# Editing a nanobody against a bacterial DUF3630 family protein

The target was a bacterial DUF3630 family protein.

Target sequence: MGVDHSQSIYLPMSYELVDEVLESWCSAHQLQVSTEYKGEPVRSIQIVGARHSKIQIWVDPVSPAGIVSVHLWDYHSQRKEFSGPVDDLNTLLEEAYQLATKWLDRPKGNR

Starting nanobody, numbered sequentially along the chain: QVQLVESGGGSVQAGGSLRLSCAASGNTSSLRSFGWFRQAPGKEREGVAALRRDFGFTYYADSVKGRFTVSLDNAKNTVYLQMNSLKPEDTALYYCAAGPRPAPPGGLPEALFAYWGQGTQVTVSA

Predicted complex (target, then binder):
Amino acid sequence: MGVDHSQSIYLPMSYELVDEVLESWCSAHQLQVSTEYKGEPVRSIQIVGARHSKIQIWVDPVSPAGIVSVHLWDYHSQRKEFSGPVDDLNTLLEEAYQLATKWLDRPKGNR
Amino acid sequence: QVQLVESGGGSVQAGGSLRLSCAASGNTSSLRSFGWFRQAPGKEREGVAALRRDFGFTYYADSVKGRFTVSLDNAKNTVYLQMNSLKPEDTALYYCAAGPRPAPPGGLPEALFAYWGQGTQVTVSA
Repeated sequence: MGVDHSQSIYLPMSYELVDEVLESWCSAHQLQVSTEYKGEPVRSIQIVGARHSKIQIWVDPVSPAGIVSVHLWDYHSQRKEFSGPVDDLNTLLEEAYQLATKWLDRPKGNR
Repeated sequence: QVQLVESGGGSVQAGGSLRLSCAASGNTSSLRSFGWFRQAPGKEREGVAALRRDFGFTYYADSVKGRFTVSLDNAKNTVYLQMNSLKPEDTALYYCAAGPRPAPPGGLPEALFAYWGQGTQVTVSA
């Protein structure tokens, strides 16, 4: 499902190489992935901590070079990007998760 | 540094169309996301549309989805907002925004856009 209506001969970008890893990883952490937002494909995870703090992790489609990016965002000014070969996706997700738990544990004034 | 200059605003009757343009200059290769925002008199500024350069993903406010289309011409470093089926409620000052951070899914957050234009007025009369 592409967001571009141009007459391109390229195939739409895909989450195919991402989804198996992401599903297993999310299951292991008891997380749910959102795969759609307002009709557009996404791979987004929200983690809610104590006192309603929130962190978003989202994953891009794999690039033509076989690179995947995992993004971490606190819904404000703090963000981090983890990128590498798609074969490293589980490691990238775990790095993002570990940083996310540290962000969720911070006192409110330290953000 | 990046500068953004909007153009294409004006007055139109309800049901009409306008196309806004936003020309980016300076270090434009660093830009990963573009957005359009609008502010009507007495209202808070709201996000209208966003586009991720690297994957072409687009996001729209519910009030404009199906009527407005955001697009990017990389060769000209220009982002457009095609506005069709305009309503008096679309009357506002429209701002172009851009930044080096990828817009998150569903994201129209002002905080992710580092650069802003000065705005172009759109007036839709009944």

Every structure and binding effect here, however believable, was computed rather than measured.

## Trial 1: P105L/L112Y

We begin with P105L/L112Y in the nanobody's CDR3, a pair whose predicted effect was strongly negative. In the starting design, P105 rested against the target's V42 and W58, and L112 against its W73. With both replaced, the variant could not be placed reliably on the target, so there were no new contacts to inspect. Proline restrains a loop and tyrosine needs more room than leucine, so either edit might have disturbed the fit. The starting design remained the running best.

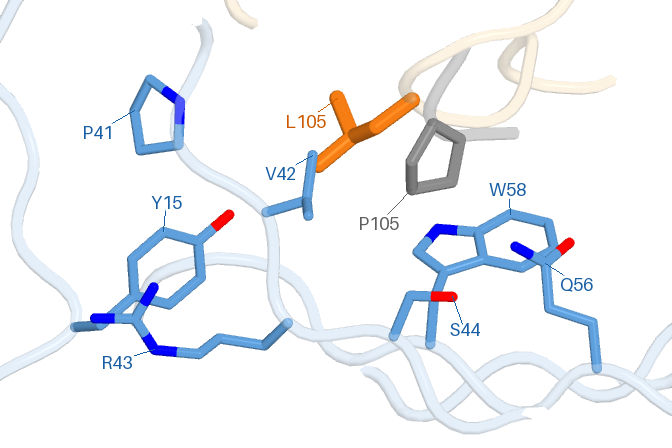
P105L, with the variant laid onto the earlier design's pose, showing the old side chain in gray, the new one in orange and target residues including V42 and W58 in blue. Each close-up shows one of several predicted models, with close polar atoms joined by dashes; the description keeps to bonds found in a majority of the models.

## Trial 2: G106H

With G106H, also in CDR3, predicted affinity fell. The glycine had only grazed Y37, in a loop of the target, and the histidine variant had no dependable bound structure. Glycine permits backbone shapes that other residues find costly, which may have mattered in this version of CDR3, but there were no contacts to confirm that. The edit was dropped.

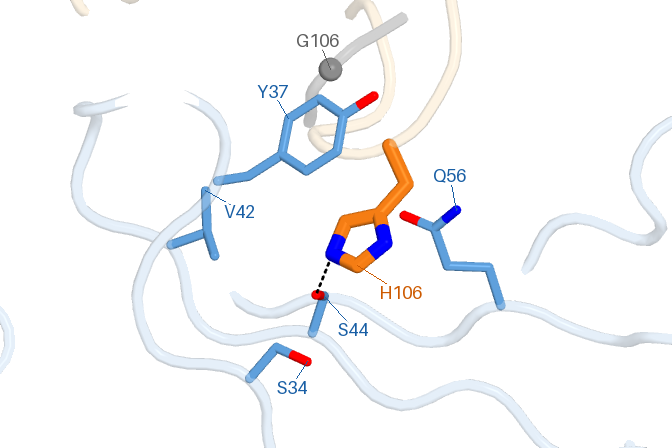
G106H beside the target's Y37, V42 and S44.

## Trial 3: A103I

A103I left predicted affinity about where it was. Alanine at this CDR3 position just brushed the target's W58, and the larger isoleucine did no more. Over in CDR2, D54 was no longer close to the like-charged target residue D60, while F57 lost its packing on the target's P61. The added hydrophobic bulk apparently found little to cover, and the starting design stayed.

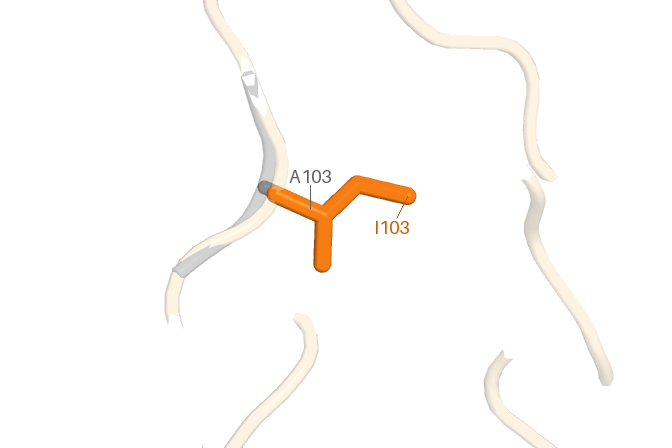
A103I, with no target residue close enough to be drawn.

## Trial 4: G99D

Next came G99D in CDR3, and predicted affinity rose sharply. The glycine had made no lasting contact, whereas the aspartate formed a salt bridge with R79, on a strand of the target. Look also at what happened around it: the binder's P102 and L112 gained backbone hydrogen bonds to R79, and its A111 settled against the target's S77.

Why might one carboxylate do so much? The target's R79 had been sitting near the binder's own positive R101. Aspartate supplied an opposite charge and, we can infer, helped seat the surrounding loop. G99D was carried forward in the new running best.

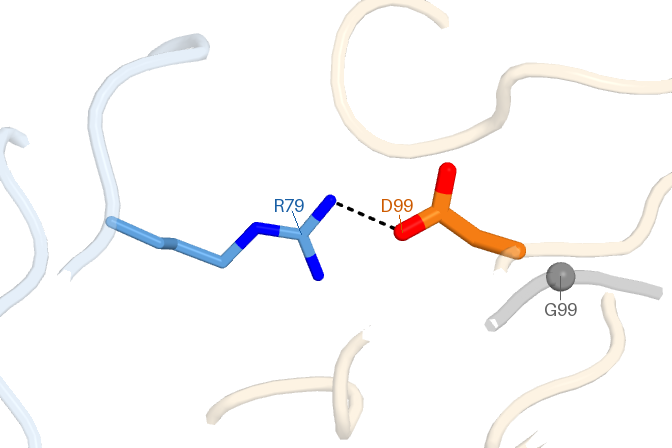
G99D and the target's R79.

## Trial 5: P104M/L112T

The CDR3 pair P104M/L112T had a large negative predicted effect. Methionine still lay on the target's W58 and W73, as P104 had, and also reached R79. Threonine, however, only skimmed the target's H76, where L112 had packed against W73 and R79 and made a backbone hydrogen bond to R79. The binder's A111 also came away from S77.

A short, polar side chain is a poor substitute for leucine against tryptophan, but losing the proline's stiffness could have hurt too. Neither edit was kept.

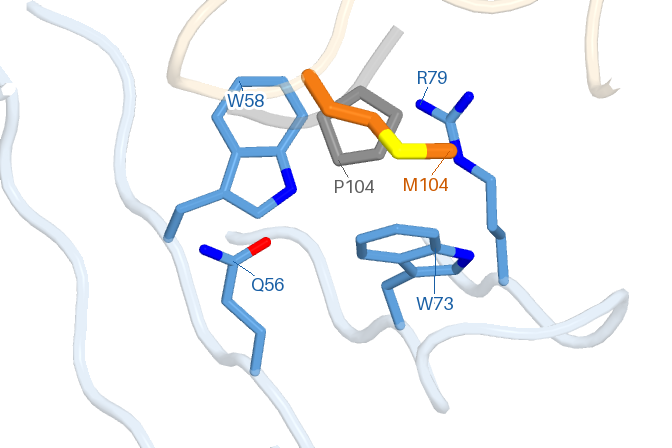
P104M among the target's Q56, W58, W73 and R79.

## Trial 6: P109Y

Predicted affinity rose with P109Y. This CDR3 position lay against W73, on a target strand, both before and after, so the contact partner alone does not explain the gain. Tyrosine offers a broader surface to a tryptophan, and removing proline may also have let the backbone relax. P109Y joined G99D in the running best.

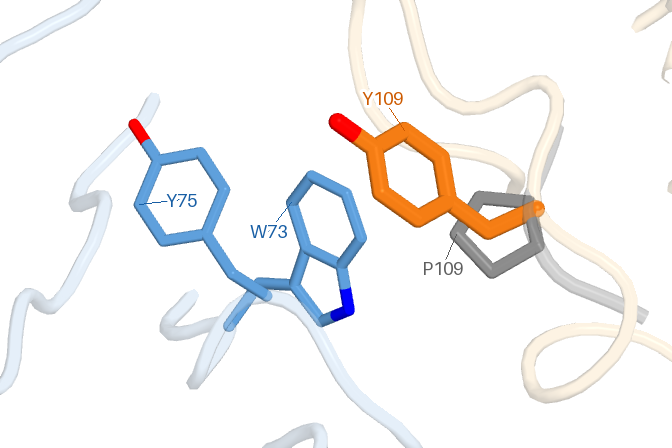
P109Y near the target's W73 and Y75.

## Trial 7: F55G

Moving to CDR2, F55G sent predicted affinity steeply down. The phenylalanine had covered the target's M13 along with the loop residues D60 and P61, while glycine held no steady contact at all. An aromatic ring suits the nonpolar surfaces of methionine and proline, and removing it probably left that patch uncovered as well as loosening CDR2. F55 was retained.

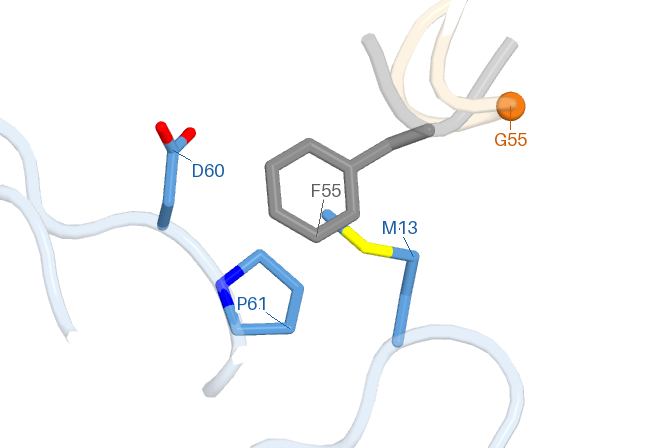
F55G with the target's M13, D60 and P61.

## Trial 8: P102A

Back in CDR3, the predicted effect of P102A was essentially neutral. Proline and alanine made the same backbone hydrogen bond to the target's R79. A bond made through the main chain can survive a change of side chain, and here the proline ring seemed dispensable. The running best did not change.

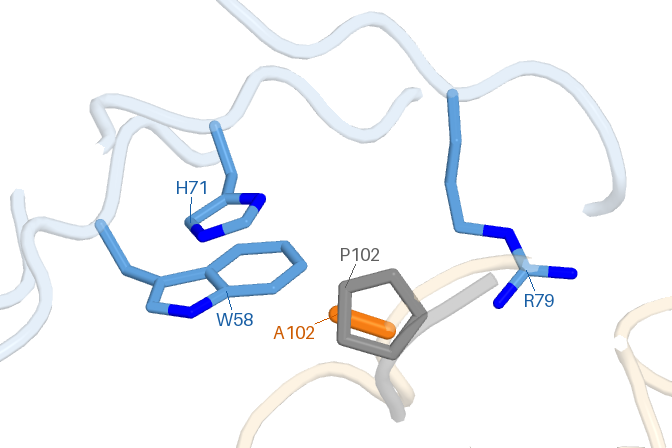
P102A near the target's W58, H71 and R79.

## Trial 9: P102M

At the same position, P102M lowered predicted affinity. Methionine preserved the backbone hydrogen bond to the target's R79 and added packing against its H71, so the contacts give no obvious reason for the fall. Since alanine had been tolerated, the missing proline ring was an unlikely cause. More plausibly, a long, flexible side chain cost more to accommodate than its new contact repaid. P102 stayed.

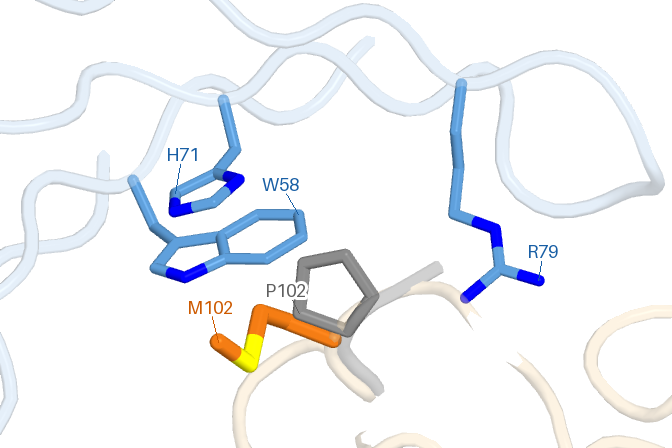
P102M with the target's W58, H71 and R79.

## Trial 10: Y109M

Y109M made no appreciable difference to predicted affinity. Methionine packed against the target's W73, just as tyrosine had. That sharpens our reading of this CDR3 position: an aromatic ring was evidently not required. A sizeable side chain with nonpolar surface, or simply release from proline's restraint, would fit all the residues tried here. The running best kept its tyrosine.

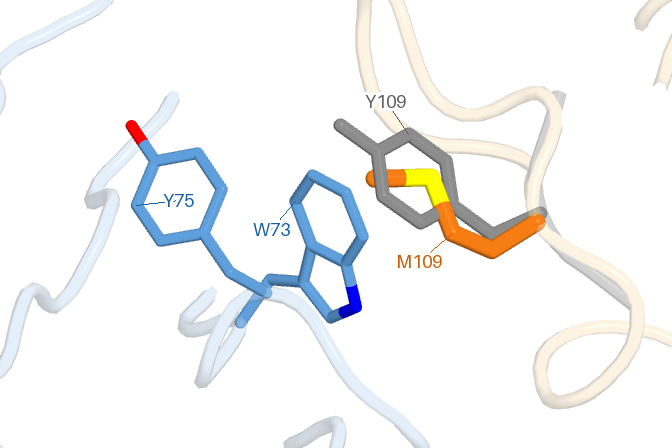
Y109M beside the target's W73 and Y75.

## Trial 11: R101E

Reversing a CDR3 charge with R101E left predicted affinity roughly level. Arginine had packed against the target's R79, despite their like charges, and hydrogen-bonded to the backbone of the target's S77. Glutamate gave up the S77 bond, kept the packing, and made a salt bridge and a backbone hydrogen bond with R79.

You might expect a gain from turning repulsion into attraction. Perhaps the lost bond offset it, or perhaps the binder's D99 already met the need for a negative partner. The edit was not adopted.

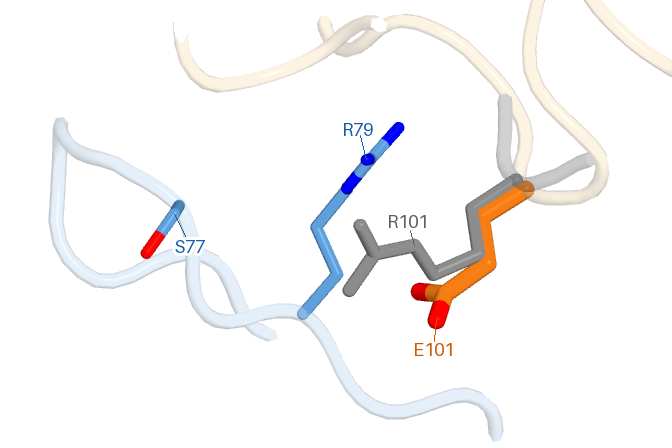
R101E with the target's S77 and R79.

## Trial 12: R32L/D99L

With R32L/D99L, the predicted effect was heavily negative. R32 in CDR1 had formed a salt bridge with the target's E81, and D99 in CDR3 had formed one with R79 on the same strand. L32 made no stable contact, and L99 hardly reached R79. The binder's L112 also lost its backbone hydrogen bond to R79, although P102 picked up packing on the target's H71.

Leucine cannot complement either charge. The loss agreed with the earlier benefit of D99, though the share due to R32 could not be separated. Both charged residues were kept.

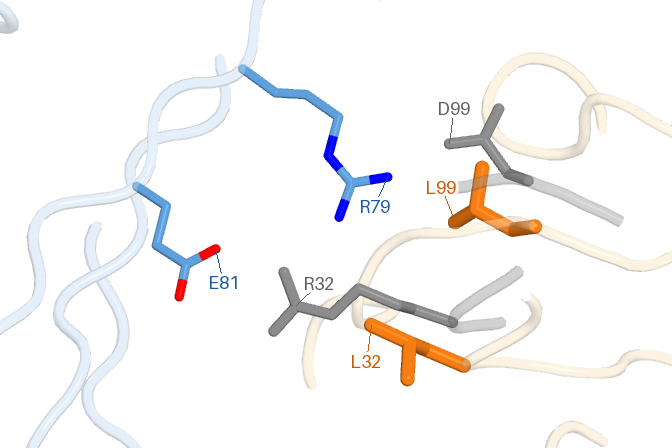
R32L/D99L with the target's R79 and E81.

## Trial 13: L112Y

Predicted affinity dropped when L112Y was tried alone. Tyrosine kept leucine's packing on the target's W73 and R79 and its backbone hydrogen bond to R79, and it reached W58 as well. Meanwhile, the binder's P102 lost its backbone hydrogen bond to R79 and came against the target's H71.

The bigger ring may have nudged CDR3 out of its preferred seat. Touching more of the target had not helped, and leucine remained.

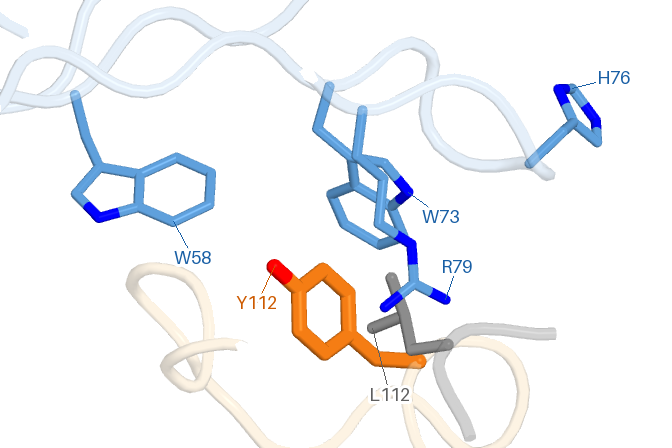
L112Y among the target's W58, W73, H76 and R79.

## Trial 14: F55K

F55K, in CDR2, had a negative predicted effect. Lysine still lay along the target's M13 and D60, but it lost phenylalanine's contact with P61 and formed no salt bridge with D60. Its aliphatic stem probably replaced part of the ring's packing, which would explain why it cost less than glycine had. The running best kept F55.

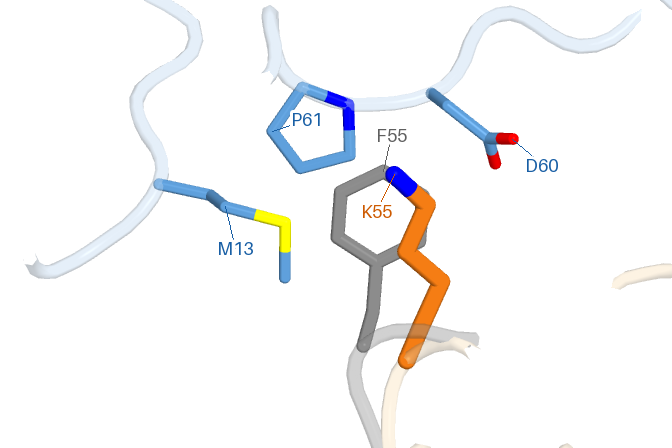
F55K against the target's M13, D60 and P61.

## Trial 15: R52K

Even with its charge preserved, the CDR2 edit R52K reduced predicted affinity. Lysine maintained arginine's salt bridge with the target's D60 and added packing on W58, so no lost contact accounts for the result. Arginine's flat guanidinium group can engage a carboxylate with better hydrogen-bond geometry than lysine's amine, which may have been the difference. R52 was left in place.

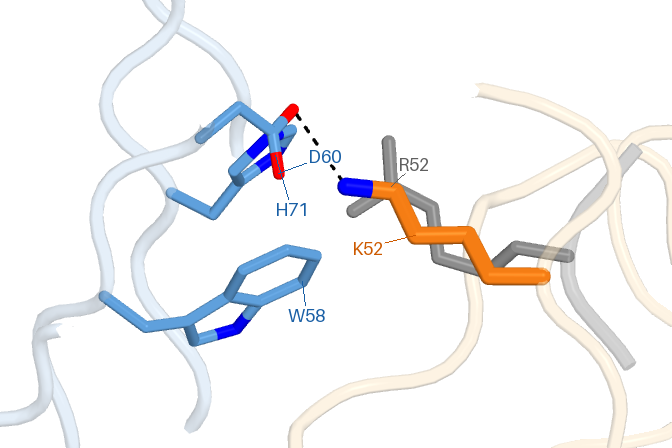
R52K with the target's W58, D60 and H71.

## Trial 16: A103I/G106H

For A103I/G106H in CDR3, the predicted effect was positive. Isoleucine, like alanine, made only glancing contact with the target's W58 and R79. Histidine packed against the target's loop residues Y37 and K38, where glycine had merely brushed Y37, and the binder's P102 gained packing on the target's H71.

Recall that, on the starting design, A103I alone had been neutral and G106H alone had lowered predicted affinity. Now they came together, in a loop already carrying D99 and Y109. Histidine's ring against Y37 is a plausible source of the gain, but we cannot tell whether it depended on I103, on the earlier edits or on both. The pair was carried into the running best.

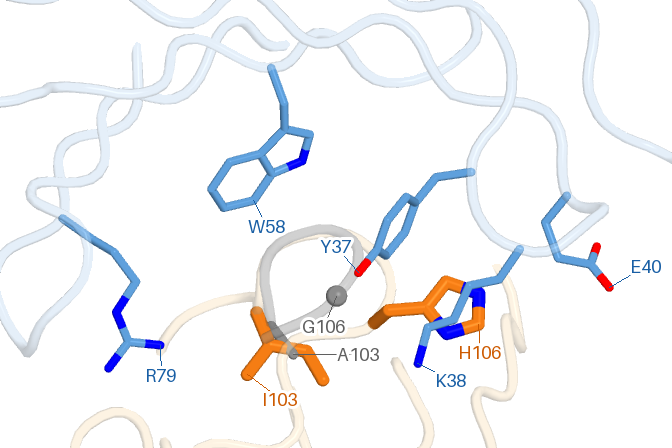
A103I/G106H with target residues including Y37, K38, W58 and R79.

## Trial 17: P104M/L112R

Predicted affinity fell a long way with P104M/L112R. In the running best, P104 lay on the target's W58 and W73, while L112 packed on W73 and R79 and made a backbone hydrogen bond to R79. The variant yielded no trustworthy bound arrangement. Arginine at 112 would have brought a positive charge toward the target's R79, but P104M was common to this pair and the similarly costly P104M/L112T, so either edit could have been responsible. Both were discarded.

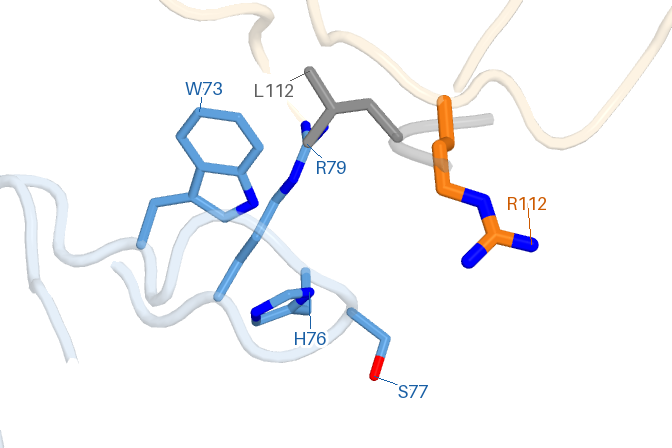
L112R near the target's W73, H76, S77 and R79.

## Trial 18: I103L/H106Y

I103L/H106Y produced a large fall in predicted affinity. Leucine skimmed the target's W58 and R79 much as isoleucine had. Tyrosine retained histidine's contact with the target's Y37 but lost the one with K38.

That modest change hardly explains so large a fall. Tyrosine may have been too big for the site, or isoleucine's branching near the backbone may have helped shape CDR3. The running best kept I103 and H106.

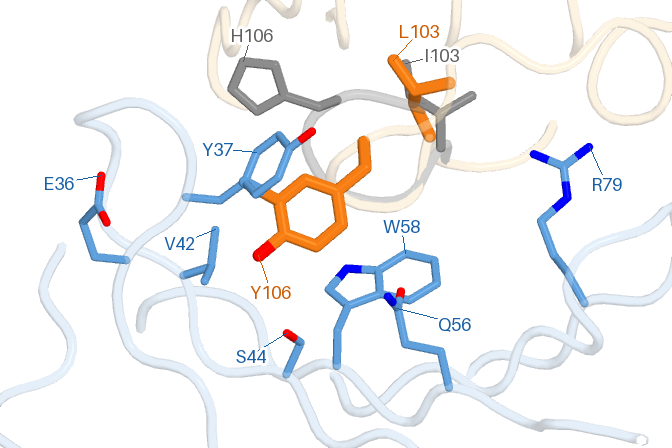
I103L/H106Y with target residues including Y37, V42, W58 and R79.

## The final design and what this target wants

The best design overall came from trial 16 and carried G99D/A103I/G106H/P109Y, all in CDR3. Its predicted affinity was far above that of the starting nanobody, and its interface was modelled with confidence.

Final sequence: QVQLVESGGGSVQAGGSLRLSCAASGNTSSLRSFGWFRQAPGKEREGVAALRRDFGFTYYADSVKGRFTVSLDNAKNTVYLQMNSLKPEDTALYYCAADPRPIPPHGLYEALFAYWGQGTQVTVSA

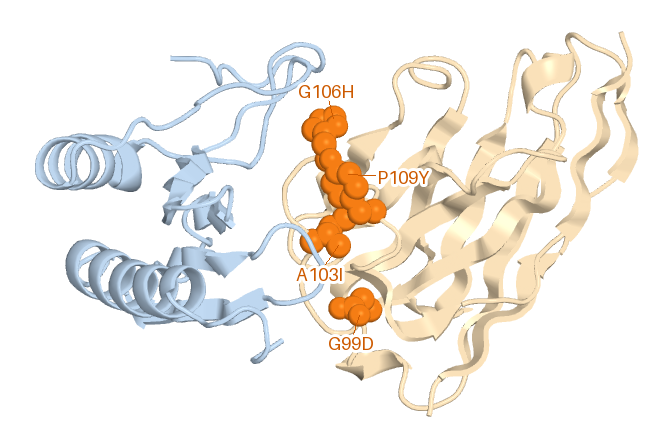
The whole final complex, with the target in pale blue, the binder in pale orange and the side chains that differ from the start as orange spheres.

So what did the predictions favor? First, matched charges: binder D99 for the target's R79, supported by backbone hydrogen bonds from CDR3, and arginine rather than lysine at binder position 52 for the target's D60. Binder R32 paired with the target's E81, though it was never tested alone.

Second, they favored well-fitted nonpolar cover. The binder's P104, P105 and L112 lay across the target's V42, W58 and W73, although the prolines were only ever changed alongside position 112. Tyrosine or methionine at binder position 109 suited W73, and phenylalanine at 55 suited the patch around the target's P61. Histidine at binder position 106 reached the target's Y37 and K38, but was favored only together with I103 in the already edited loop.

Binder position 101 accepted either charge, and 102 accepted proline or alanine. The predictions argued against stripping the ring from 55, replacing the charges at 32 and 99 with leucine, and adding bulk at 102 or 112, where a larger side chain touched more of the target and still lowered predicted affinity.